# Mutating an antibody against the phage regulator AlpA

The surface this antibody covered on AlpA, a phage transcriptional regulator from Desulfovibrio, ran from the end of one helix, through a loop, to a second helix and the tail beyond it.

Target: MTTHEIMAIPPAIPLEGFVRTKQVLQMFPIGRTTLWRKIRAGKFPKPRKLGPKTSVWDVAELRALKDSIMREDGNEQF

Starting Fv: VH: QVQLQESGPGLVAPSQSLSITCTVSGFSLTDRSINWVRQPPGKGLEWLGMISDDGKTAYNSALKSRLSISKDNSKSQVFLKMNSLHTDDTARYYCARKQLHYLDYWGQGTTVTVSS VL: DIVLTQSPASLSASVGETVTITCRASGNVGSYLAWYQQKQGKSPQLLVYYTKILADGVPSRFSGSGSGTQYSLKINSLQPDDFGSYYCQHIYRGATFGGGTKLEIK

A model of the two together, with the target as the first chain:
Amino acid sequence: MTTHEIMAIPPAIPLEGFVRTKQVLQMFPIGRTTLWRKIRAGKFPKPRKLGPKTSVWDVAELRALKDSIMREDGNEQF
Amino acid sequence: QVQLQESGPGLVAPSQSLSITCTVSGFSLTDRSINWVRQPPGKGLEWLGMISDDGKTAYNSALKSRLSISKDNSKSQVFLKMNSLHTDDTARYYCARKQLHYLDYWGQGTTVTVSS
Amino acid sequence: DIVLTQSPASLSASVGETVTITCRASGNVGSYLAWYQQKQGKSPQLLVYYTKILADGVPSRFSGSGSGTQYSLKINSLQPDDFGSYYCQHIYRGATFGGGTKLEIK
């Protein structure tokens, strides 16, 4: 059934817009603690707040970081 | 709140040494890199050097022989030292915090005049 | 050892006009290009990073673009508060600033 299949499909990373922590960790497969440590260290984009408990990231910022990691002469080791 | 504040001598004679202190709050120096930038009167911004979270340093190659950057993590202070001053070293000196590939927070800057 | 060349060095414009400032890099900077605004007597403030991403609180009339070695900052509908100096910047281990563009009211 298509409903069961839809529920099993991992969330897609949109080309534009905002994503939440789960989608971030799909794009950058690191632990949640490591993610927040990198944010504190200024080595990962800071989340934006849409509400008191709603942290999101602009996908453009995540793509910029991904491109940085893919370049040989880009950023420090991820 | 993240803040950076520079403190320096104001007036210094040529051939002497310059020492500037950047005091930070709202974050730990063990987490973030600090960069030094200067601006001569009426001119543009010139990067001087940096000290990383783990204490590694890098310097502007044209000034490297005269510069030293160090820090005291427990006092939340970063130090810039420049030797053998020339009148061309007259400038406003800034410290700034690095975020990814840009400087997200800047101090107010401190003016240093090198004059006899 | 990247060199950033900004043009023009100075620019006069009226409120309501649209202006474009350019930054040319001596080598490919991989879109790691930031723009700062500095008002008279103040510290620089981040406007744009990674070529086109606006810093928090920056109005949408500012936009950045470019790739490779050619980059631009566009300011639509100039406001009185927009006059000052603008600098492009690249960081890779060390940092390099462009020479600046002074934007003056006509």

H: and L: mark the antibody's heavy and light chains, each numbered sequentially, and unprefixed residues belong to AlpA. Each trial mutated the template, the best design so far. All structures and binding effects are computed estimates that await experimental confirmation.

## Trial 1: H:R32Y + L:V29I

H:Arg32 hydrogen-bonded to the Arg40 backbone and packed against Ala41 and Gly42, while L:Val29 grazed Arg71. The predicted effect on binding was strongly unfavorable. No reliable pose emerged, perhaps because tyrosine could not replace arginine's bond at the helix end.

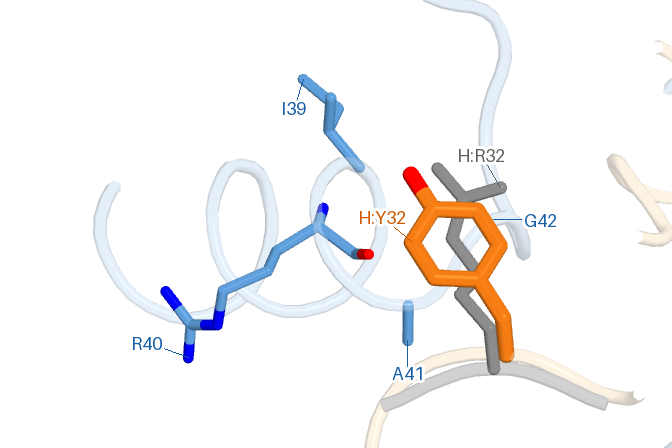
H:R32Y laid onto the template's pose near Arg40, Ala41 and Gly42, with the old side chain gray, the new one orange and target residues blue. Throughout, dashed lines are the polar contacts of just the one model drawn; the discussion ignores those that don't recur across predictions.

## Trial 2: L:I91M + L:Y92A

L:Ile91 had no stable contact, and L:Tyr92 rested on Asp73. With both replaced, binding was expected to increase, and this became the template. L:Met91 made no lasting contact either, and L:Ala92 just brushed Asn75. Removing the ring may have given AlpA's tail room, though neither mutation was tested alone.

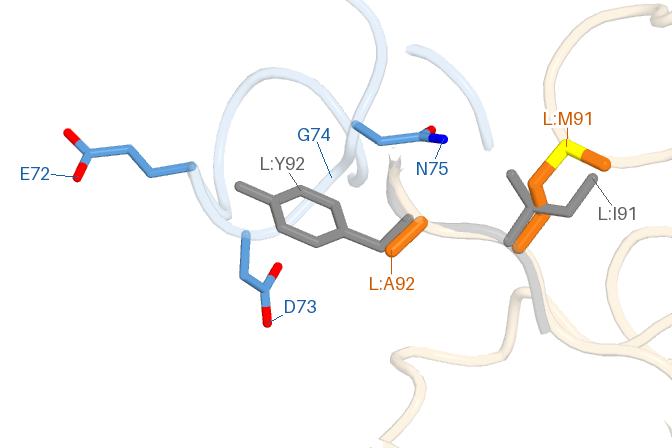
L:Y92A and L:I91M beside Asp73, Gly74 and Asn75.

## Trial 3: H:K98Q + L:D56Y + L:R93N

H:Lys98 formed a salt bridge with Glu76, while L:Asp56 and L:Arg93 skimmed Arg48 and Asn75, respectively. Introducing these mutations gave much looser predicted binding. None of the new residues held a contact, and hydrogen bonds from L:Tyr32 to the Ser68 backbone and L:Tyr50 to Asp67 disappeared. Losing the charge pair probably contributed.

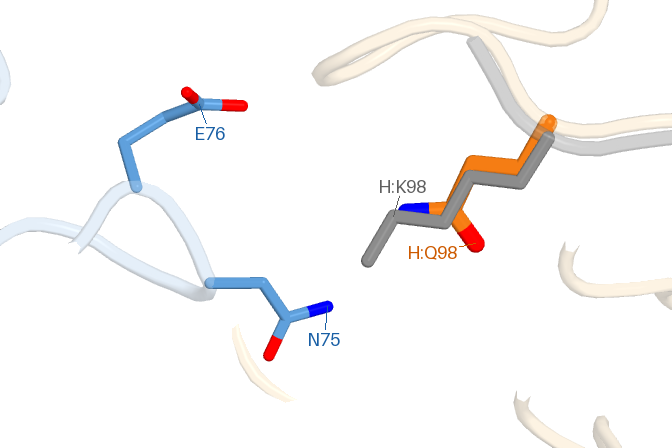
H:K98Q near Asn75 and Glu76.

## Trial 4: H:D31Y + H:L100F

H:Asp31 made a salt bridge with Arg40. H:Leu100 bonded backbone to backbone with Gly42 and nestled against Lys43, Phe44 and Pro45. The pair was expected to lower affinity sharply. The model gave no dependable pose, which could reflect the missing charge, a ring crowding the loop, or both.

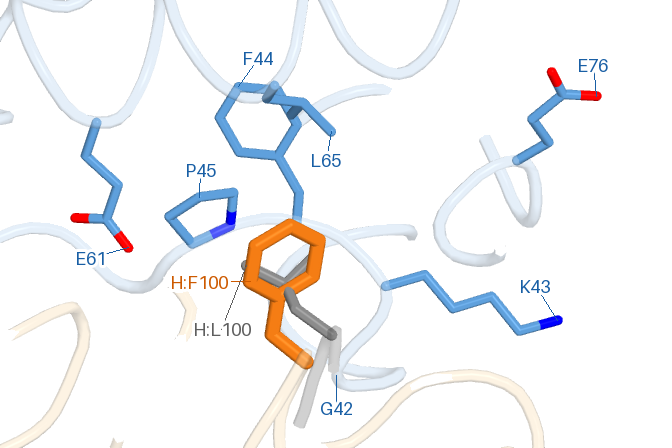
H:L100F by Gly42, Lys43, Phe44 and Pro45.

## Trial 5: H:Y105P + L:I53M + L:L54F

H:Tyr105 grazed Lys46, L:Ile53 packed against Ala60 and Glu61, and the L:Leu54 backbone bonded to Arg48. The computed effect on binding was unfavorable. Both light-chain positions kept their contacts, but H:Pro105 made none and L:Tyr50 lost its bond to Asp67. Proline may have strained the base of CDR-H3.

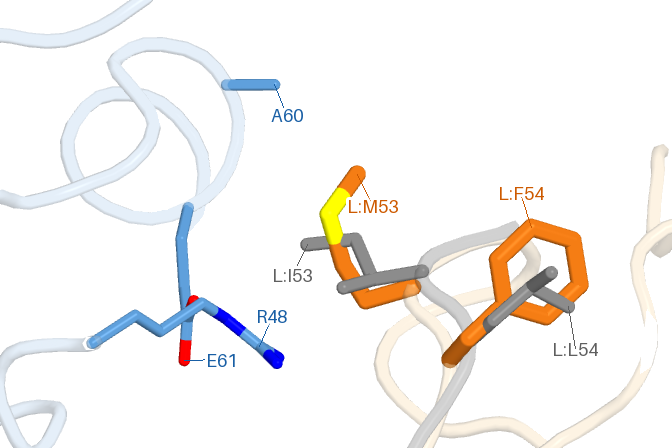
L:I53M and L:L54F near Arg48, Ala60 and Glu61.

## Trial 6: H:R32T + H:Y105R

H:Arg32 held the Arg40 backbone, and H:Tyr105 lay at the edge of Lys46. Binding of this variant was expected to fall far below the template's. No convincing pose was found. Threonine was probably too short for arginine's job, and H:Arg105 may have repelled Lys46.

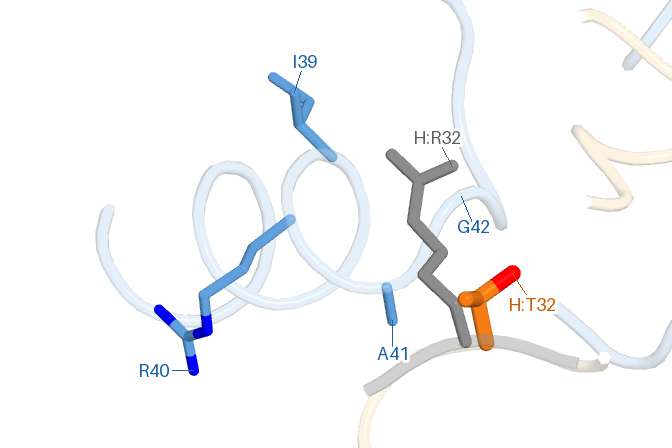
H:R32T laid onto the template's pose near Arg40, Ala41 and Gly42.

## Trial 7: H:L100Y + L:M91F

H:Leu100 sat against Lys43, Phe44 and Pro45, while L:Met91 had no steady partner. Introducing two aromatics loosened predicted binding greatly. H:Tyr100 kept the Gly42 bond but packed against Pro45, Glu61 and Leu65, and L:Phe91 found no partner. The antibody shifted and H:Asp31 stopped packing on Arg40, suggesting that the added bulk did not fit.

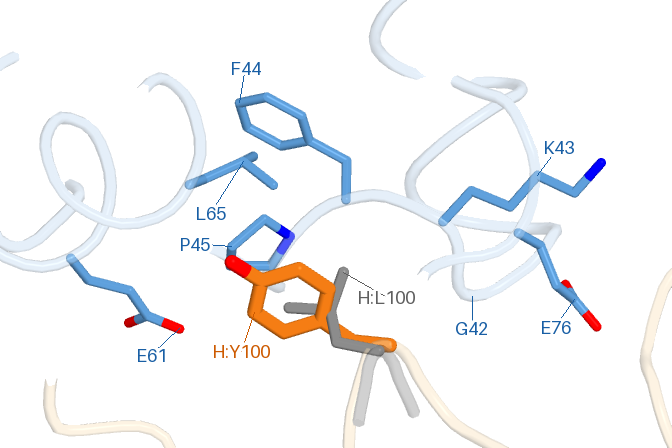
H:L100Y among Gly42, Pro45, Glu61 and Leu65.

## Trial 8: H:L103F + L:S31V

Neither H:Leu103 nor L:Ser31 touched AlpA consistently. The mutations were expected to raise affinity, and both were carried forward. H:Phe103 still made no stable contact, but L:Val31 packed against Ala64, as did L:Tyr32. Better nonpolar coverage of this helix may have outweighed losses that included L:Tyr50's bond to Asp67.

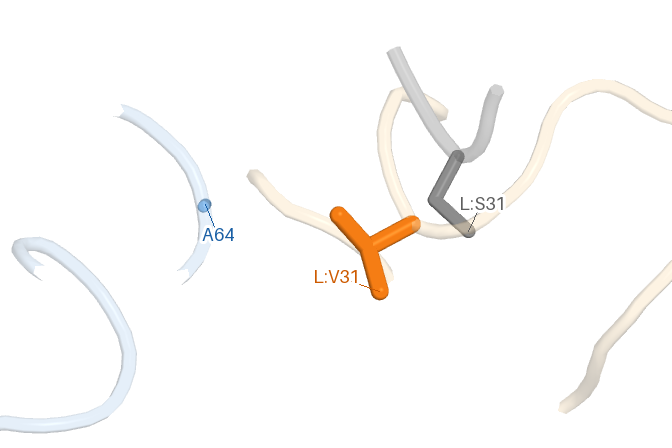
L:S31V next to Ala64.

## Trial 9: H:Q99I + H:L100E

H:Gln99 lay on Gly42 and hydrogen-bonded to the Phe44 backbone, beside H:Leu100's contacts with the same loop. The predicted effect on binding was severely unfavorable. No pose could be trusted. Isoleucine's side chain cannot hydrogen-bond, and glutamate probably suited the nonpolar Phe44 and Pro45 poorly.

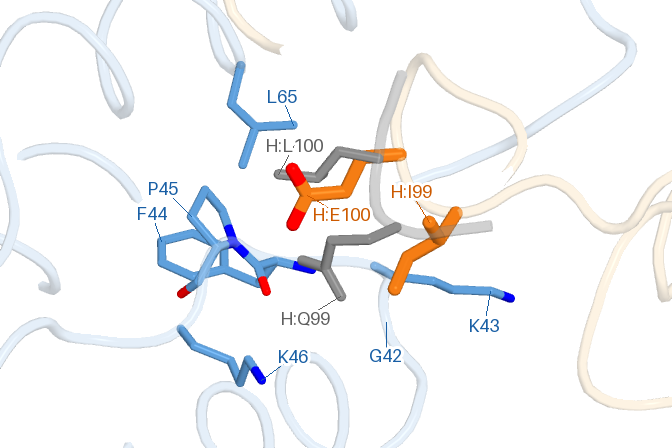
H:L100E and H:Q99I along Gly42, Phe44 and Pro45.

## Trial 10: H:D53E + L:Y49L + L:Y50H

H:Asp53 paired with Lys43, L:Tyr49 hydrogen-bonded to Arg48 and Glu61, and L:Tyr50 packed against Glu61 and Ala64. With all three changed, binding was expected to decrease. H:Glu53 kept the salt bridge, but L:Leu49 merely packed on Glu61 and L:His50 retained only Ala64. L:Tyr32's hold weakened too, so light-chain losses probably outweighed new heavy-chain contacts with Ile39 and Lys46.

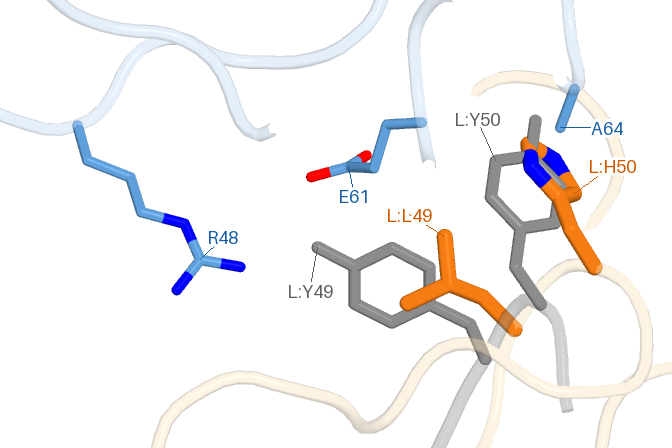
L:Y49L and L:Y50H facing Arg48, Glu61 and Ala64.

## Trial 11: H:S52W + H:K56R + L:V29I

H:Ser52 and L:Val29 lacked stable contacts, and H:Lys56 brushed Glu76. Introducing these mutations gave tighter predicted binding and a new template. H:Trp52 lightly touched Gly74, Asn75 and Glu76, while H:Arg56 and L:Ile29 held no contacts. Nearby, H:Lys98 and the H:Leu100 backbone gained hydrogen bonds to Asn75, so the tryptophan may have helped position the tail. The presence of L:V29I here also pointed to H:R32Y as the likelier problem in trial 1.

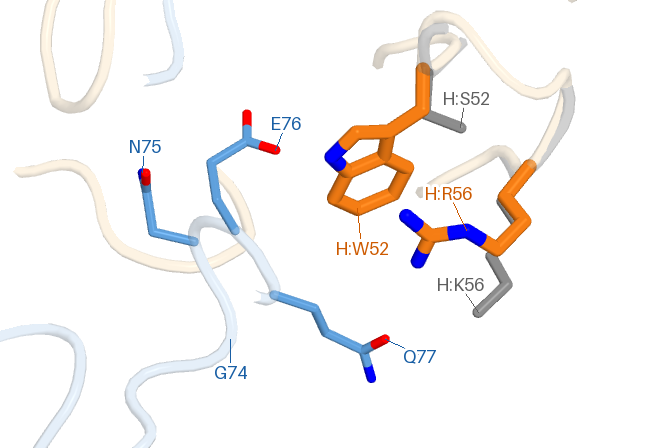
H:S52W and H:K56R near Gly74, Asn75 and Glu76.

## Trial 12: L:Y32F + L:Y50L

L:Tyr32 hydrogen-bonded to the backbone of Ala64 and Ser68, and L:Tyr50 lay against Glu61 and Ala64. The pair was expected to lower affinity. Both replacements kept their packing, but L:Phe32, lacking a hydroxyl, lost the bonds. H:His101 also lost its bonds to Ser68 and Asp73, suggesting that packing alone could not hold this polar network together.

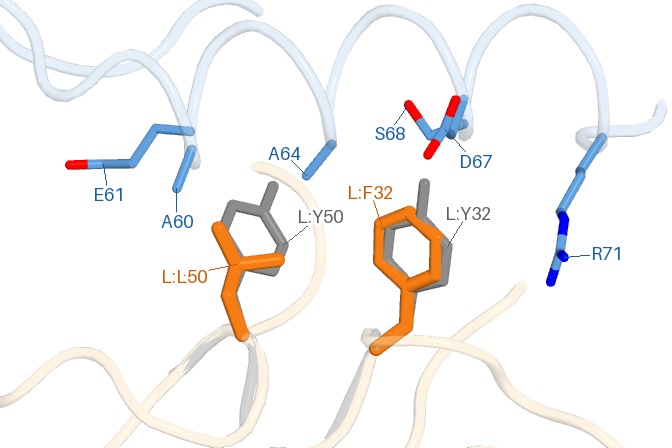
L:Y32F and L:Y50L against Glu61, Ala64 and Ser68.

## Trial 13: H:D31W + H:Q99L + L:R93Y

H:Asp31 paired with Arg40, H:Gln99 bonded to the Phe44 backbone, and L:Arg93 rested on Gly74. The computed effect on binding was heavily unfavorable. The pose was left uncertain, plausibly because hydrophobic side chains had replaced both an acid and a hydrogen-bonding amide.

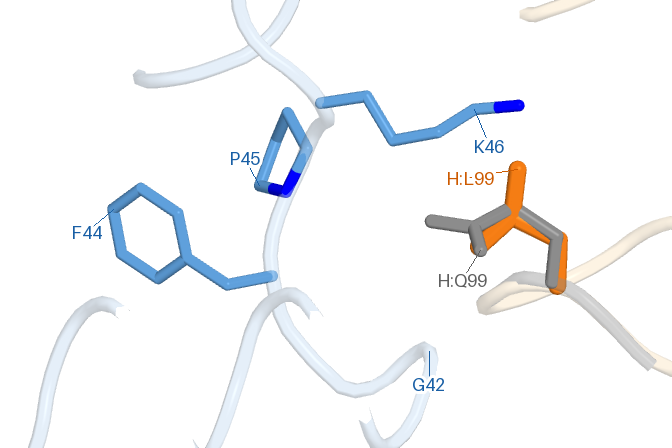
H:Q99L laid onto the template's pose near Gly42 and Phe44.

## Trial 14: H:L100I + H:H101Y

H:Leu100 linked the Gly42 loop to Asn75, and H:His101 bonded to Ser68 and Asp73. Binding of the variant was expected to drop steeply. The antibody moved: H:Ile100 met Ala64 and Leu65, H:Tyr101 bonded to Arg71 and the Ser68 backbone, and H:Arg32 lost its bond to Arg40. Isoleucine's different branching or tyrosine's size may have displaced CDR-H3.

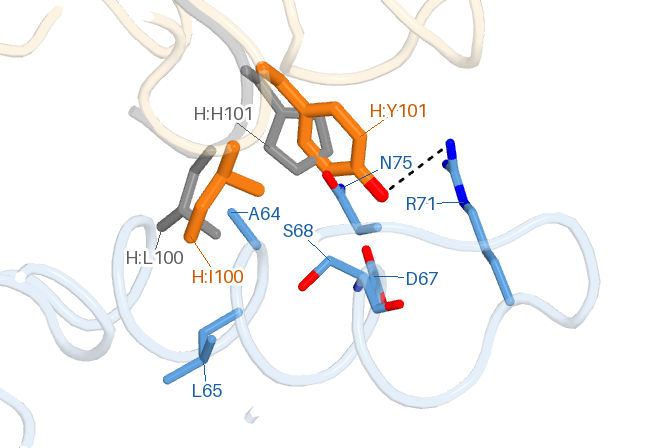
H:L100I and H:H101Y, with the old binder laid onto the new pose, near Ala64, Leu65, Ser68 and Arg71.

## Trial 15: H:R56K + L:A92E

H:Arg56 had no steady partner, while L:Ala92 packed against Asp73 and bonded to Asn75 through its backbone. Introducing the pair loosened predicted binding. H:Lys56 made no stable contact, L:Glu92 only grazed Arg71, and H:Lys98 and H:Leu100 lost their Asn75 bonds. A larger, acidic side chain may have pushed the acidic tail away.

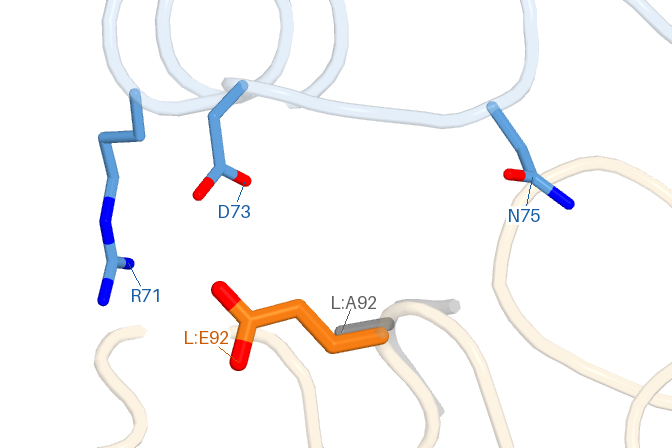
L:A92E near Arg71, Asp73 and Asn75.

## Trial 16: H:D31G + H:L100H + L:R93F

H:Asp31 engaged Arg40, H:Leu100 fitted against the Gly42 loop, and L:Arg93 touched Gly74. These mutations were expected to reduce affinity greatly. No credible pose resulted. Glycine gave up the salt bridge, and histidine was probably a poor match for leucine's nonpolar site.

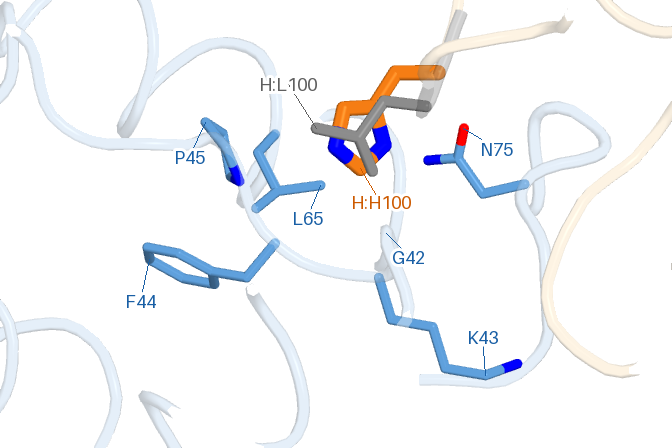
H:L100H beside Gly42, Phe44, Pro45 and Asn75.

## The best design

The trial 11 design came out on top, with a confidently modelled interface and far better predicted binding than the start. It carried H:S52W + H:K56R + H:L103F + L:V29I + L:S31V + L:I91M + L:Y92A.

Final Fv: VH: QVQLQESGPGLVAPSQSLSITCTVSGFSLTDRSINWVRQPPGKGLEWLGMIWDDGRTAYNSALKSRLSISKDNSKSQVFLKMNSLHTDDTARYYCARKQLHYFDYWGQGTTVTVSS VL: DIVLTQSPASLSASVGETVTITCRASGNIGVYLAWYQQKQGKSPQLLVYYTKILADGVPSRFSGSGSGTQYSLKINSLQPDDFGSYYCQHMARGATFGGGTKLEIK

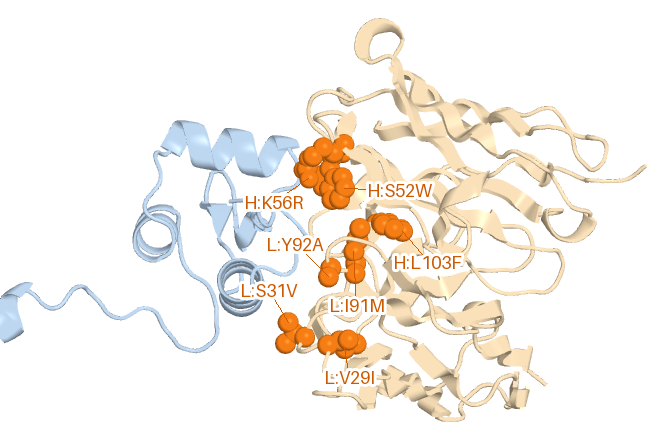
The final complex, with AlpA pale blue, the antibody pale orange and mutated side chains as orange spheres.

## What AlpA wants from a binder

Because mutations came in groups, individual preferences remain inferences. At the first helix and loop, the predictions favor acids at H:31 and H:53 facing Arg40 and Lys43, arginine at H:32 and glutamine at H:99 for bonds to the target's backbone, and leucine at H:100. Every variant that replaced H:Asp31, H:Arg32, H:Gln99 or H:Leu100 fared far worse.

Along the second helix, they favor hydrogen-bonding tyrosines at L:32 and L:49, another tyrosine at L:50, and a small hydrophobe at L:31 against Ala64. Toward the tail, they favor histidine at H:101 for Ser68 and Asp73, lysine at H:98 for Asn75 and Glu76, a small residue at L:92, and possibly tryptophan at H:52.

The predictions argue against rings or charge at H:100, an acid at L:92, and trading established hydrogen bonds or salt bridges for hydrophobic bulk.